The target is a phage protein from Weissella.

Target sequence: MKAIKKPIPVDVWQAVAEKQFNGKTFIVIDGADPDEVKKLVAEGYKSIGNQKDLHFEVETLEGTMRGEIDDYLVRGVQGELYVIKKYIFEQTYDVIG

Starting antibody Fv, numbered sequentially along each chain: VH: QVQLVQSGGGLVQPGGSLRVSCAASGFTIGDYGMDWVRQAPGKGFEWVGRSGREEHGGTTEYAASVRGRFTISRHTSEDLLYLELNTVKTEDTAVYFCARHTVTRTPGKPRSSGLGIWGQGTMVTVSS VL: DIQMTQSPSSVSASVGDRVIITCRASQGINNKLAWYQQKPGRAPRLLIYDASNLHSGVPSRFSGRGSGTEFTLTINSLQPEDFATYYCQQRFHSSYTFGGGTKVEIK

The two are predicted to dock like this:
């Protein structure tokens, strides 16, 4: 038997690099206002600001997972956070808003 | 019965390659995060890497000590996890364990509670 | 990486004793600390997750506490099957790190 999942929208954000006035680069969650970022941090998101190894990490069902610049942070249908590689997101998701 | 059964390993020369396998029984490996952890003889543990669920892009991460030399992959339809060790060094000598993340089902916030299921370990010896 | 320091490295104890093992993190890790038990020739067994939560099937004589940088594992009334090496592990960063271990030996 074959089936297709019902399409249930989820919240997504792209983690992007943003250069600051001091010349340092930080990872920010594109399109999230400060209140949303606070929620994401409480849910297990963190930005790692090591200039030689910029990335983000997320507490997930699969453990603490690493995400790279331009990867996506997703809040799933059960409220769980997870990371999707940019190229997989582009192959498997439609942006609707 | 949930378990992880390992195979492969053995003796390899520095600079060589080999593959360690981990077979899941009693659960679908594709639904879980999986780690490789090693223990050098008489020593403590070193995390080697992590493979995420294929649904999320099959994200992999490696410890700095093995990055670029080791590869984690899955054969999900067969419930298999692999660790490919390439360009091995004598300091890679260890027992290699595969391990599955255990999930705590807290209402509204399911997440990993740690490495709850472990394979029996596979010895890899790197020697001239 | 976050360094995890365990003490003592070994302890000699008798059946019935209370054993306390300490683990210290080089930076704050909130409550993201796990404890494992390992017997010779065996894979580790998860005992405690998130500093204080007993994993399924673990006897209640095991308990954990702590947050931030200081953590303890307590074995109340040591049993013969508890002679093993115990390891802490931080789960705060994706690159997991383990303590050096504490061997609990029969006196």
């Amino acid at each position: 038997m074959k089936a297709i999942k019902k399409p249930i929208p989820v919240d997504v954000w792209q983690a992007v690099a943003e250069k600051q006035f001091n010349g340092k680069t930080f990872i920010v969650i594109d399109g999230a206002d400060p209140d949303e970022v606070k929620k994401l941090v409480a849910e297990g998101y963190k930005s790692i600001g090591n200039q030689k190894d910029l990335h983000f990490e997320v507490e997930t069902l699969e453990g603490t997972m690493r995400g790279e610049i331009d990867d996506y942070l997703v809040r799933g249908v059960q409220g769980e956070l997870y990371v999707i590689k940019k190229y997989i997101f582009e192959q498997t998701y439609d942006v609707i808003g | 019965q949930v378990q992880l059964v390992q195979s492969g390993g053995g003796l390899v020369q520095p600079g060589g390659s080999l593959r360690v396998s981990c077979a899941a029984s009693g659960f679908t490996i594709g639904d879980y995060g999986m780690d490789w952890v090693r223990q050098a003889p008489g020593k403590g543990f070193e995390w080697v890497g992590r493979s995420g669920r294929e649904e999320h892009g099959g994200t992999t991460e490696y410890a700095a000590s093995v990055r670029g030399r080791f590869t984690i992959s899955r054969h999900t339809s067969e419930d298999l996890l692999y660790l490919e060790l390439n360009t091995v060094k004598t300091e890679d000598t260890a027992v290699y364990f595969c391990a599955r993340h255990t999930v705590t089902r807290t209402p509204g916030k399911p997440r990993s509670s740690g490495l709850g299921i472990w394979g029996q370990g596979t010895m890899v010896t790197v020697s001239s | 990486d976050i360094q995890m320091t365990q003490s003592p490295s070994s302890v000699s104890a008798s059946v019935g004793d209370r054993v306390i093992i300490t683990c210290r993190a080089s930076q704050g890790i909130n409550n993201k600390l796990a404890w494992y038990q390992q017997k010779p020739g065996r894979a580790p067994r998860l005992l405690i997750y998130d500093a204080s939560n007993l994993h399924s099937g673990v006897p209640s004589r095991f308990s954990g506490r702590g947050s931030g940088t200081e953590f303890t594992l307590t074995i109340n009334s040591l049993q013969p099957e508890d002679f093993a090496t115990y390891y802490c592990q931080q789960r705060f960063h994706s690159s997991y790190t383990f303590g050096g271990g504490t061997k609990v030996e029969i006196k």

All structures and outcomes here come from computational prediction of the binding interface, not from measurement.

## Candidate 1: heavy R111S

Heavy R111, in CDR-H3, forms a salt bridge with target E59. The variant is predicted to be a compromised binder. It has no reliable pose, perhaps because serine is too short and lacks the charge to pair with E59.

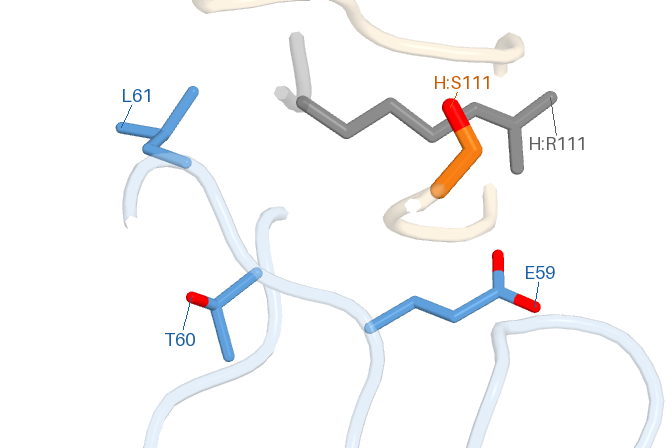
Heavy R111S overlaid on the parent pose, with the old side chain gray, the new one orange, and target E59, T60 and L61 blue. Only one of the repeated predictions is pictured each time, with dashes for its possible hydrogen bonds; the description keeps to bonds found in a majority of the models.

## Candidate 2: light F92N

Light F92, in CDR-L3, rests against target K46 and hydrogen-bonds to it through its backbone. The variant is predicted to bind far more weakly than the parent sequence. No dependable pose emerges. Asparagine keeps the backbone group, so the likely loss is the ring's broad nonpolar contact with the lysine.

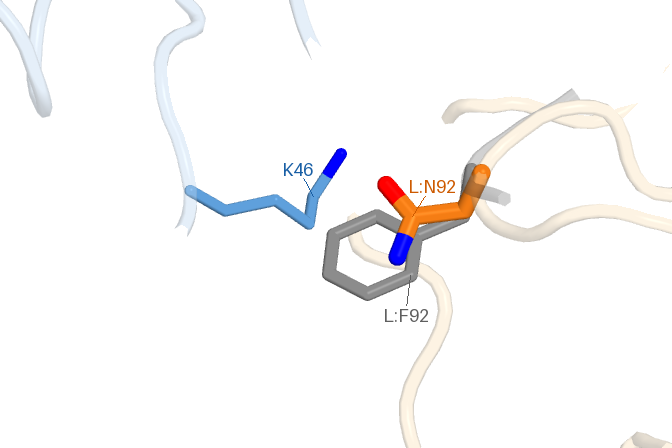
Light F92N overlaid on the parent pose, beside target K46.

## Candidate 3: heavy P107G

Heavy P107, in CDR-H3, makes no consistent contact with the target. P107G is a predicted gain for binding and joins the parent sequence. Glycine makes no steady contact either, but heavy R105 now hydrogen-bonds to target Q78, heavy K109 forms a salt bridge with target E43, and heavy R53 meets target L61. Removing the rigid proline may let the loop settle against the target.

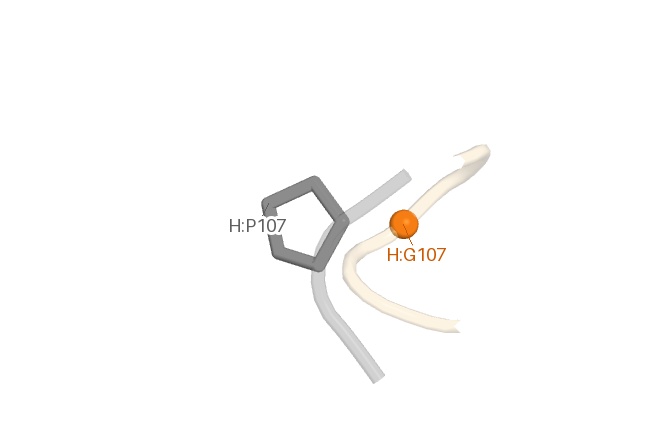
Heavy P107G with the old binder overlaid on the variant's pose, and no target residue near enough to draw.

## Candidate 4: light Y96F

Light Y96, in CDR-L3, only grazes target G63 and T64. The variant behaves in the model as a badly compromised binder. Its placement is uncertain. Only the hydroxyl is removed, which suggests that this group matters, although such faint contacts do not explain the size of the loss.

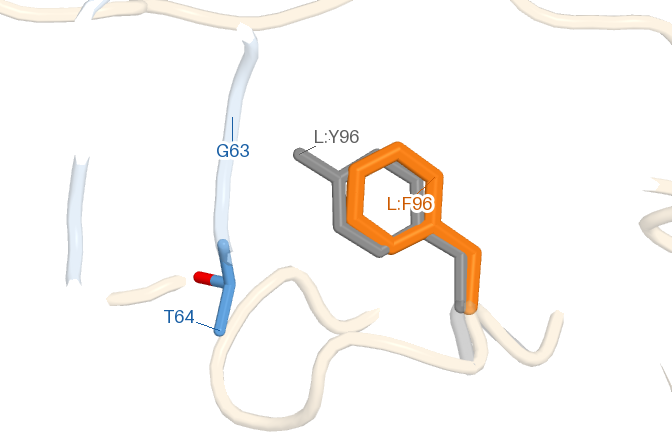
Light Y96F with target G63 and T64.

## Candidate 5: heavy E55F

Heavy E55, in CDR-H2, forms a salt bridge with target K5. The variant is expected to bind much more weakly than the parent sequence. The prediction settles on no clear pose, plausibly because a bulky, uncharged ring cannot replace the carboxylate opposite the lysine.

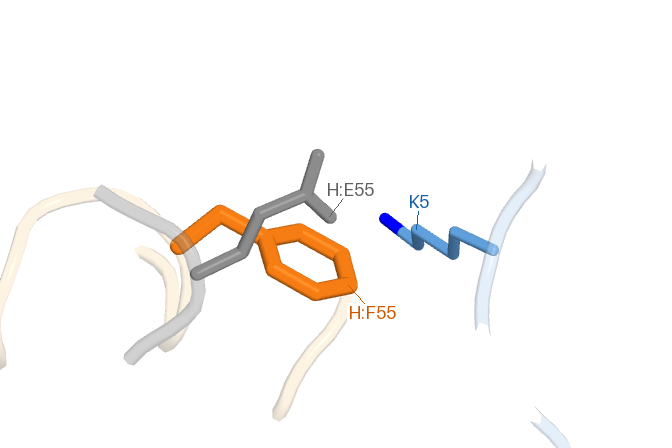
Heavy E55F overlaid on the parent pose, beside target K5.

## Candidate 6: light S94G

Light S94, in CDR-L3, hydrogen-bonds to target E57 through both backbone and side chain, and sits against target T64. S94G is a large predicted loss for binding. The complex is no longer well defined. Glycine gives up the hydroxyl that holds E57 and may also loosen the loop.

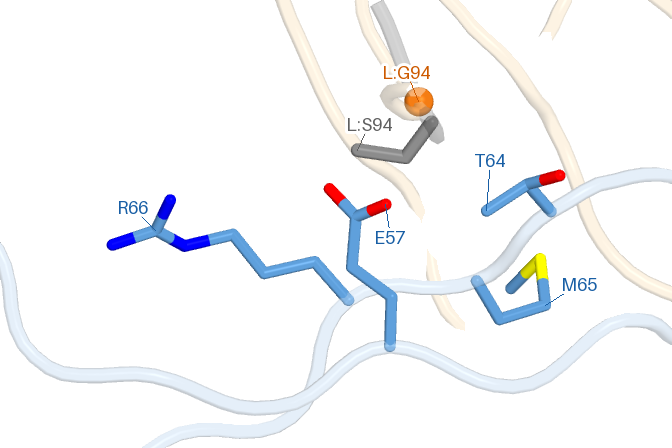
Light S94G with target E57, T64, M65 and R66.

## Candidate 7: light K32H

Light K32, in CDR-L1, lies along target E59 and forms a salt bridge with it. The variant is modelled as a compromised binder. Histidine still touches E59, but a hydrogen bond replaces the salt bridge, probably a poorer match for the acid. Heavy E55 also comes close to the like-charged target E80. Heavy H56 gains contact with E80, while heavy R53, H101 and R105 lose contacts with target L61, G63 and Q78, respectively.

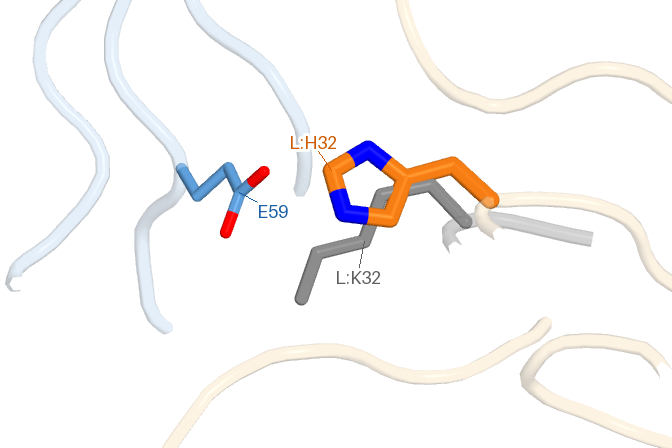
Light K32H with target E59.

## Candidate 8: heavy G52R

Heavy G52, in CDR-H2, brushes target E62 and M65. The variant is predicted to show far weaker binding than the parent sequence. Arginine does contact both residues, and it hydrogen-bonds to target T60 and the T64 backbone. However, heavy R50, R53 and E61 lose their packing against target M65, L61 and R66, respectively. The large side chain seems to make its contacts by crowding out its neighbours.

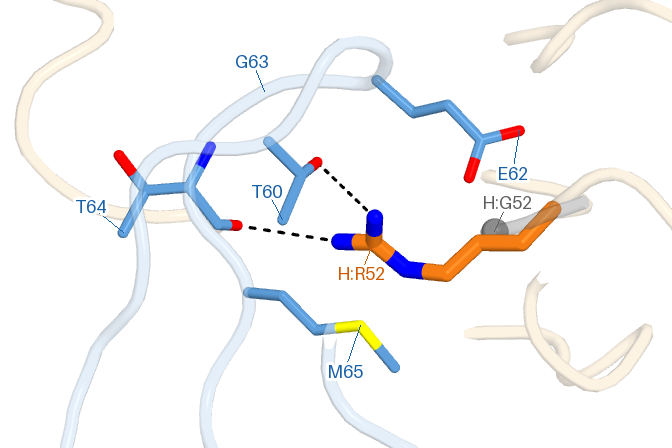
Heavy G52R with target T60, E62, G63, T64 and M65.

## Candidate 9: heavy S112N

Heavy S112, in CDR-H3, touches target L61 and makes a backbone-to-backbone hydrogen bond with target T60. S112N is a computed gain for binding and is carried forward. Asparagine stays against L61, and its side chain hydrogen-bonds to the backbone of both T60 and L61. This grip on the target loop apparently outweighs the contacts lost between heavy R53 and L61, and between heavy K109 and target E43 and G79.

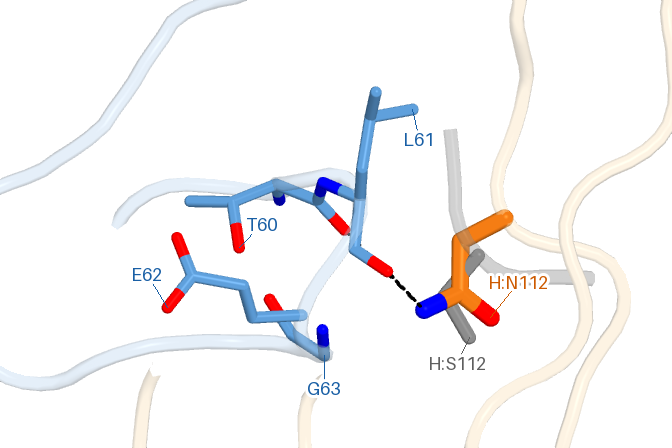
Heavy S112N with target T60, L61, E62 and G63.

## Candidate 10: light F92H

Light F92 still leans on target K46, with its backbone hydrogen bond in place. The variant is predicted to be a severely compromised binder. As with asparagine, no trustworthy pose results. Histidine is aromatic but smaller and more polar, so the position seems to need a large hydrophobic face.

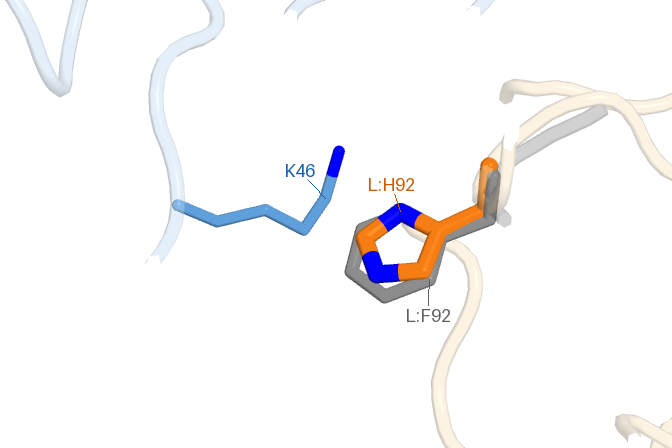
Light F92H overlaid on the parent pose, beside target K46.

## Candidate 11: heavy T102D

Heavy T102, in CDR-H3, has no stable contact with the target. The variant is expected to bind more strongly than the parent sequence, and replaces it. Aspartate also makes no steady contact, yet heavy P110 now packs against target Q78 and light H93 against target I48. Heavy E61, in the framework, ends up near the like-charged target E57. The benefit is probably indirect, perhaps through the shape of the loop.

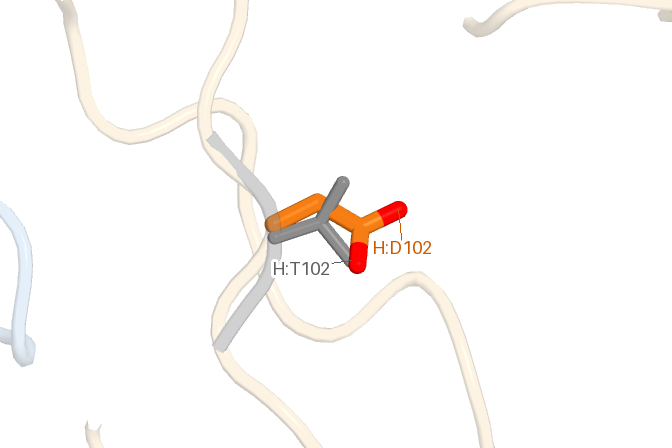
Heavy T102D, with no target residue near enough to draw.

## Candidate 12: light K32S

Light K32 retains its packing and salt bridge with target E59. K32S is a major predicted loss for binding. Serine scarcely reaches E59, and heavy R105 and P110 both lose target Q78. Together with the milder loss for histidine, this suggests that both length and positive charge count here.

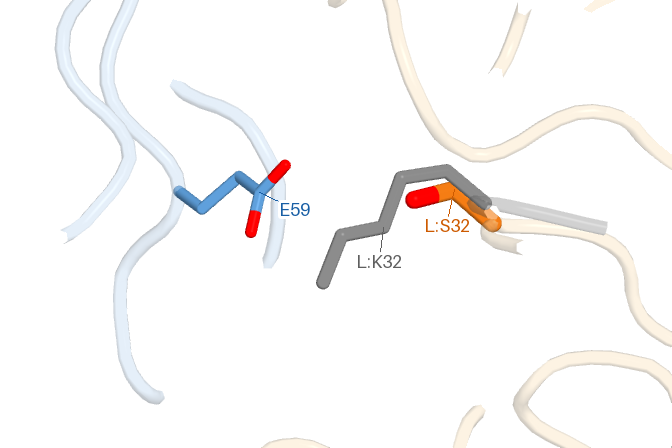
Light K32S with target E59.

## Candidate 13: light Y96K

In the current parent sequence, light Y96 hydrogen-bonds to the backbone of target T64. The variant behaves computationally as a heavily compromised binder. It cannot be placed with confidence. Phenylalanine keeps the ring and lysine offers a donor, but neither suffices, so the site likely needs a hydroxyl held in position by a ring.

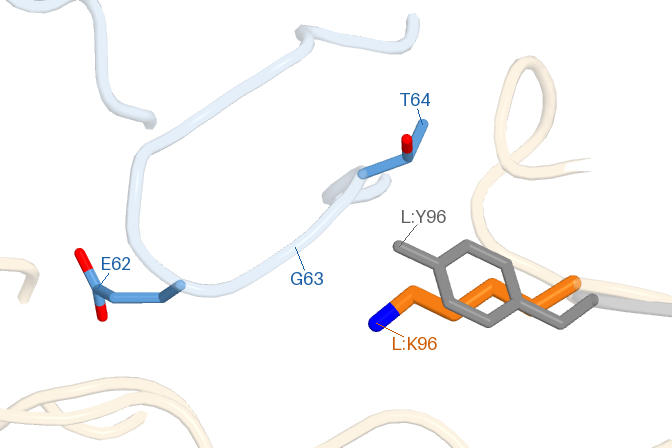
Light Y96K overlaid on the parent pose, with target E62, G63 and T64.

## Candidate 14: heavy N112S

Heavy N112 touches target L61 and hydrogen-bonds to the backbone of T60 and L61, and this mutation restores the original serine. The variant is predicted to bind more weakly than the parent sequence. Serine keeps the L61 packing but returns to the backbone-to-backbone bond with T60. Heavy K109 and R111 regain salt bridges with target E43 and E59, and heavy P110 meets target E80, yet these evidently do not make up for the missing amide.

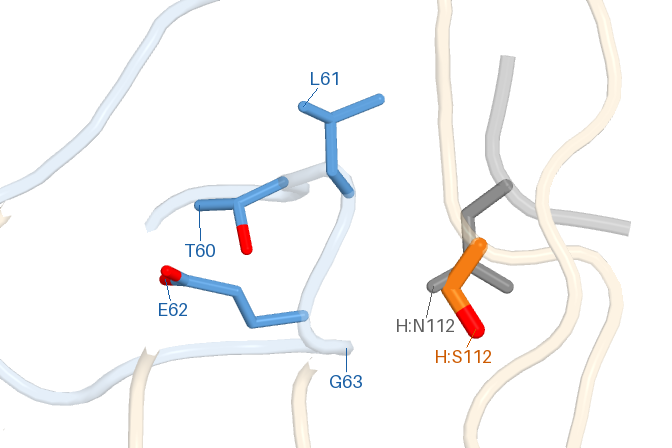
Heavy N112S with target T60, L61, E62 and G63.

## Candidate 15: heavy T59M

Heavy T59, in CDR-H2, sits against target K85. T59M is predicted to be roughly binding-neutral, and the parent sequence keeps threonine. Methionine preserves the K85 contact and extends to target V83, but the extra nonpolar surface appears to add little.

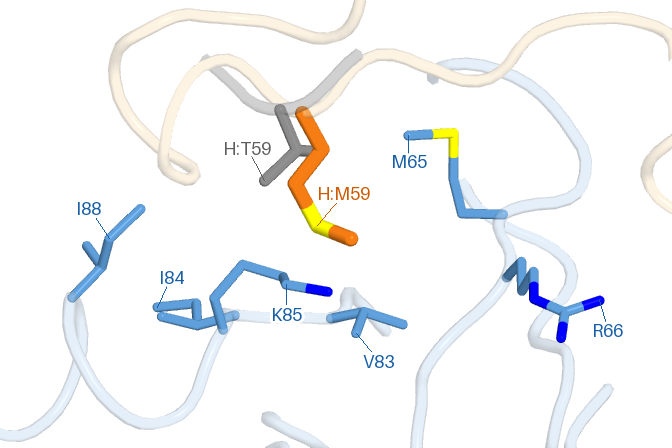
Heavy T59M with target M65, R66, V83, I84, K85 and I88.

## Final design

The best design carries heavy P107G, S112N and T102D, all in CDR-H3. It has a confidently modelled interface and is predicted to bind far better than the starting antibody.

Final sequence: VH: QVQLVQSGGGLVQPGGSLRVSCAASGFTIGDYGMDWVRQAPGKGFEWVGRSGREEHGGTTEYAASVRGRFTISRHTSEDLLYLELNTVKTEDTAVYFCARHDVTRTGGKPRNSGLGIWGQGTMVTVSS VL: DIQMTQSPSSVSASVGDRVIITCRASQGINNKLAWYQQKPGRAPRLLIYDASNLHSGVPSRFSGRGSGTEFTLTINSLQPEDFATYYCQQRFHSSYTFGGGTKVEIK

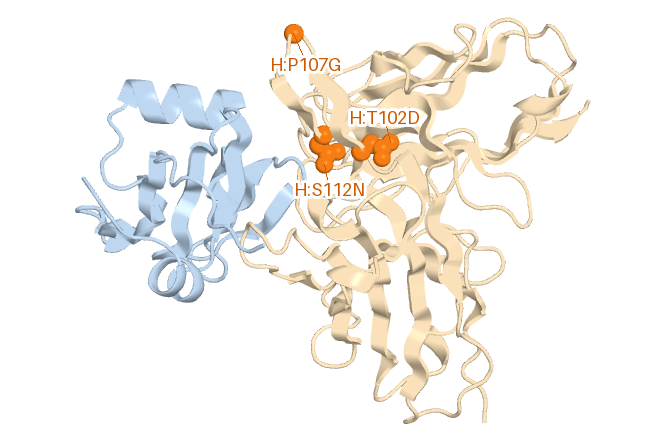
The final complex, with the target pale blue, the binder pale orange, and side chains that differ from the start as orange spheres.

## What this target wants

The predictions favor a binder that grips target E57 through R66, especially the backbone of the T60 to G63 loop and the adjoining T64. Asparagine at heavy 112 and tyrosine at light 96 suit that backbone. Heavy R50, R53, H56 and H101 and light R91 add hydrogen bonds around target E62 and T64, while heavy V103 and P110 cover target L61, though none of these was varied.

Around this core, the predictions favor lysine at light 32 for target E59, serine at light 94 for target E57, glutamate at heavy 55 for target K5, and phenylalanine at light 92 for target K46. Heavy 111 prefers arginine to serine in the starting design, although its salt bridge is absent from the final one. Glycine at heavy 107 and aspartate at heavy 102 seem to help indirectly, and heavy 59 accepts threonine or methionine.

The changes to avoid are bulk at heavy 52, smaller polar residues at light 92, and removal of these charges or of the hydroxyls at light 94 and 96.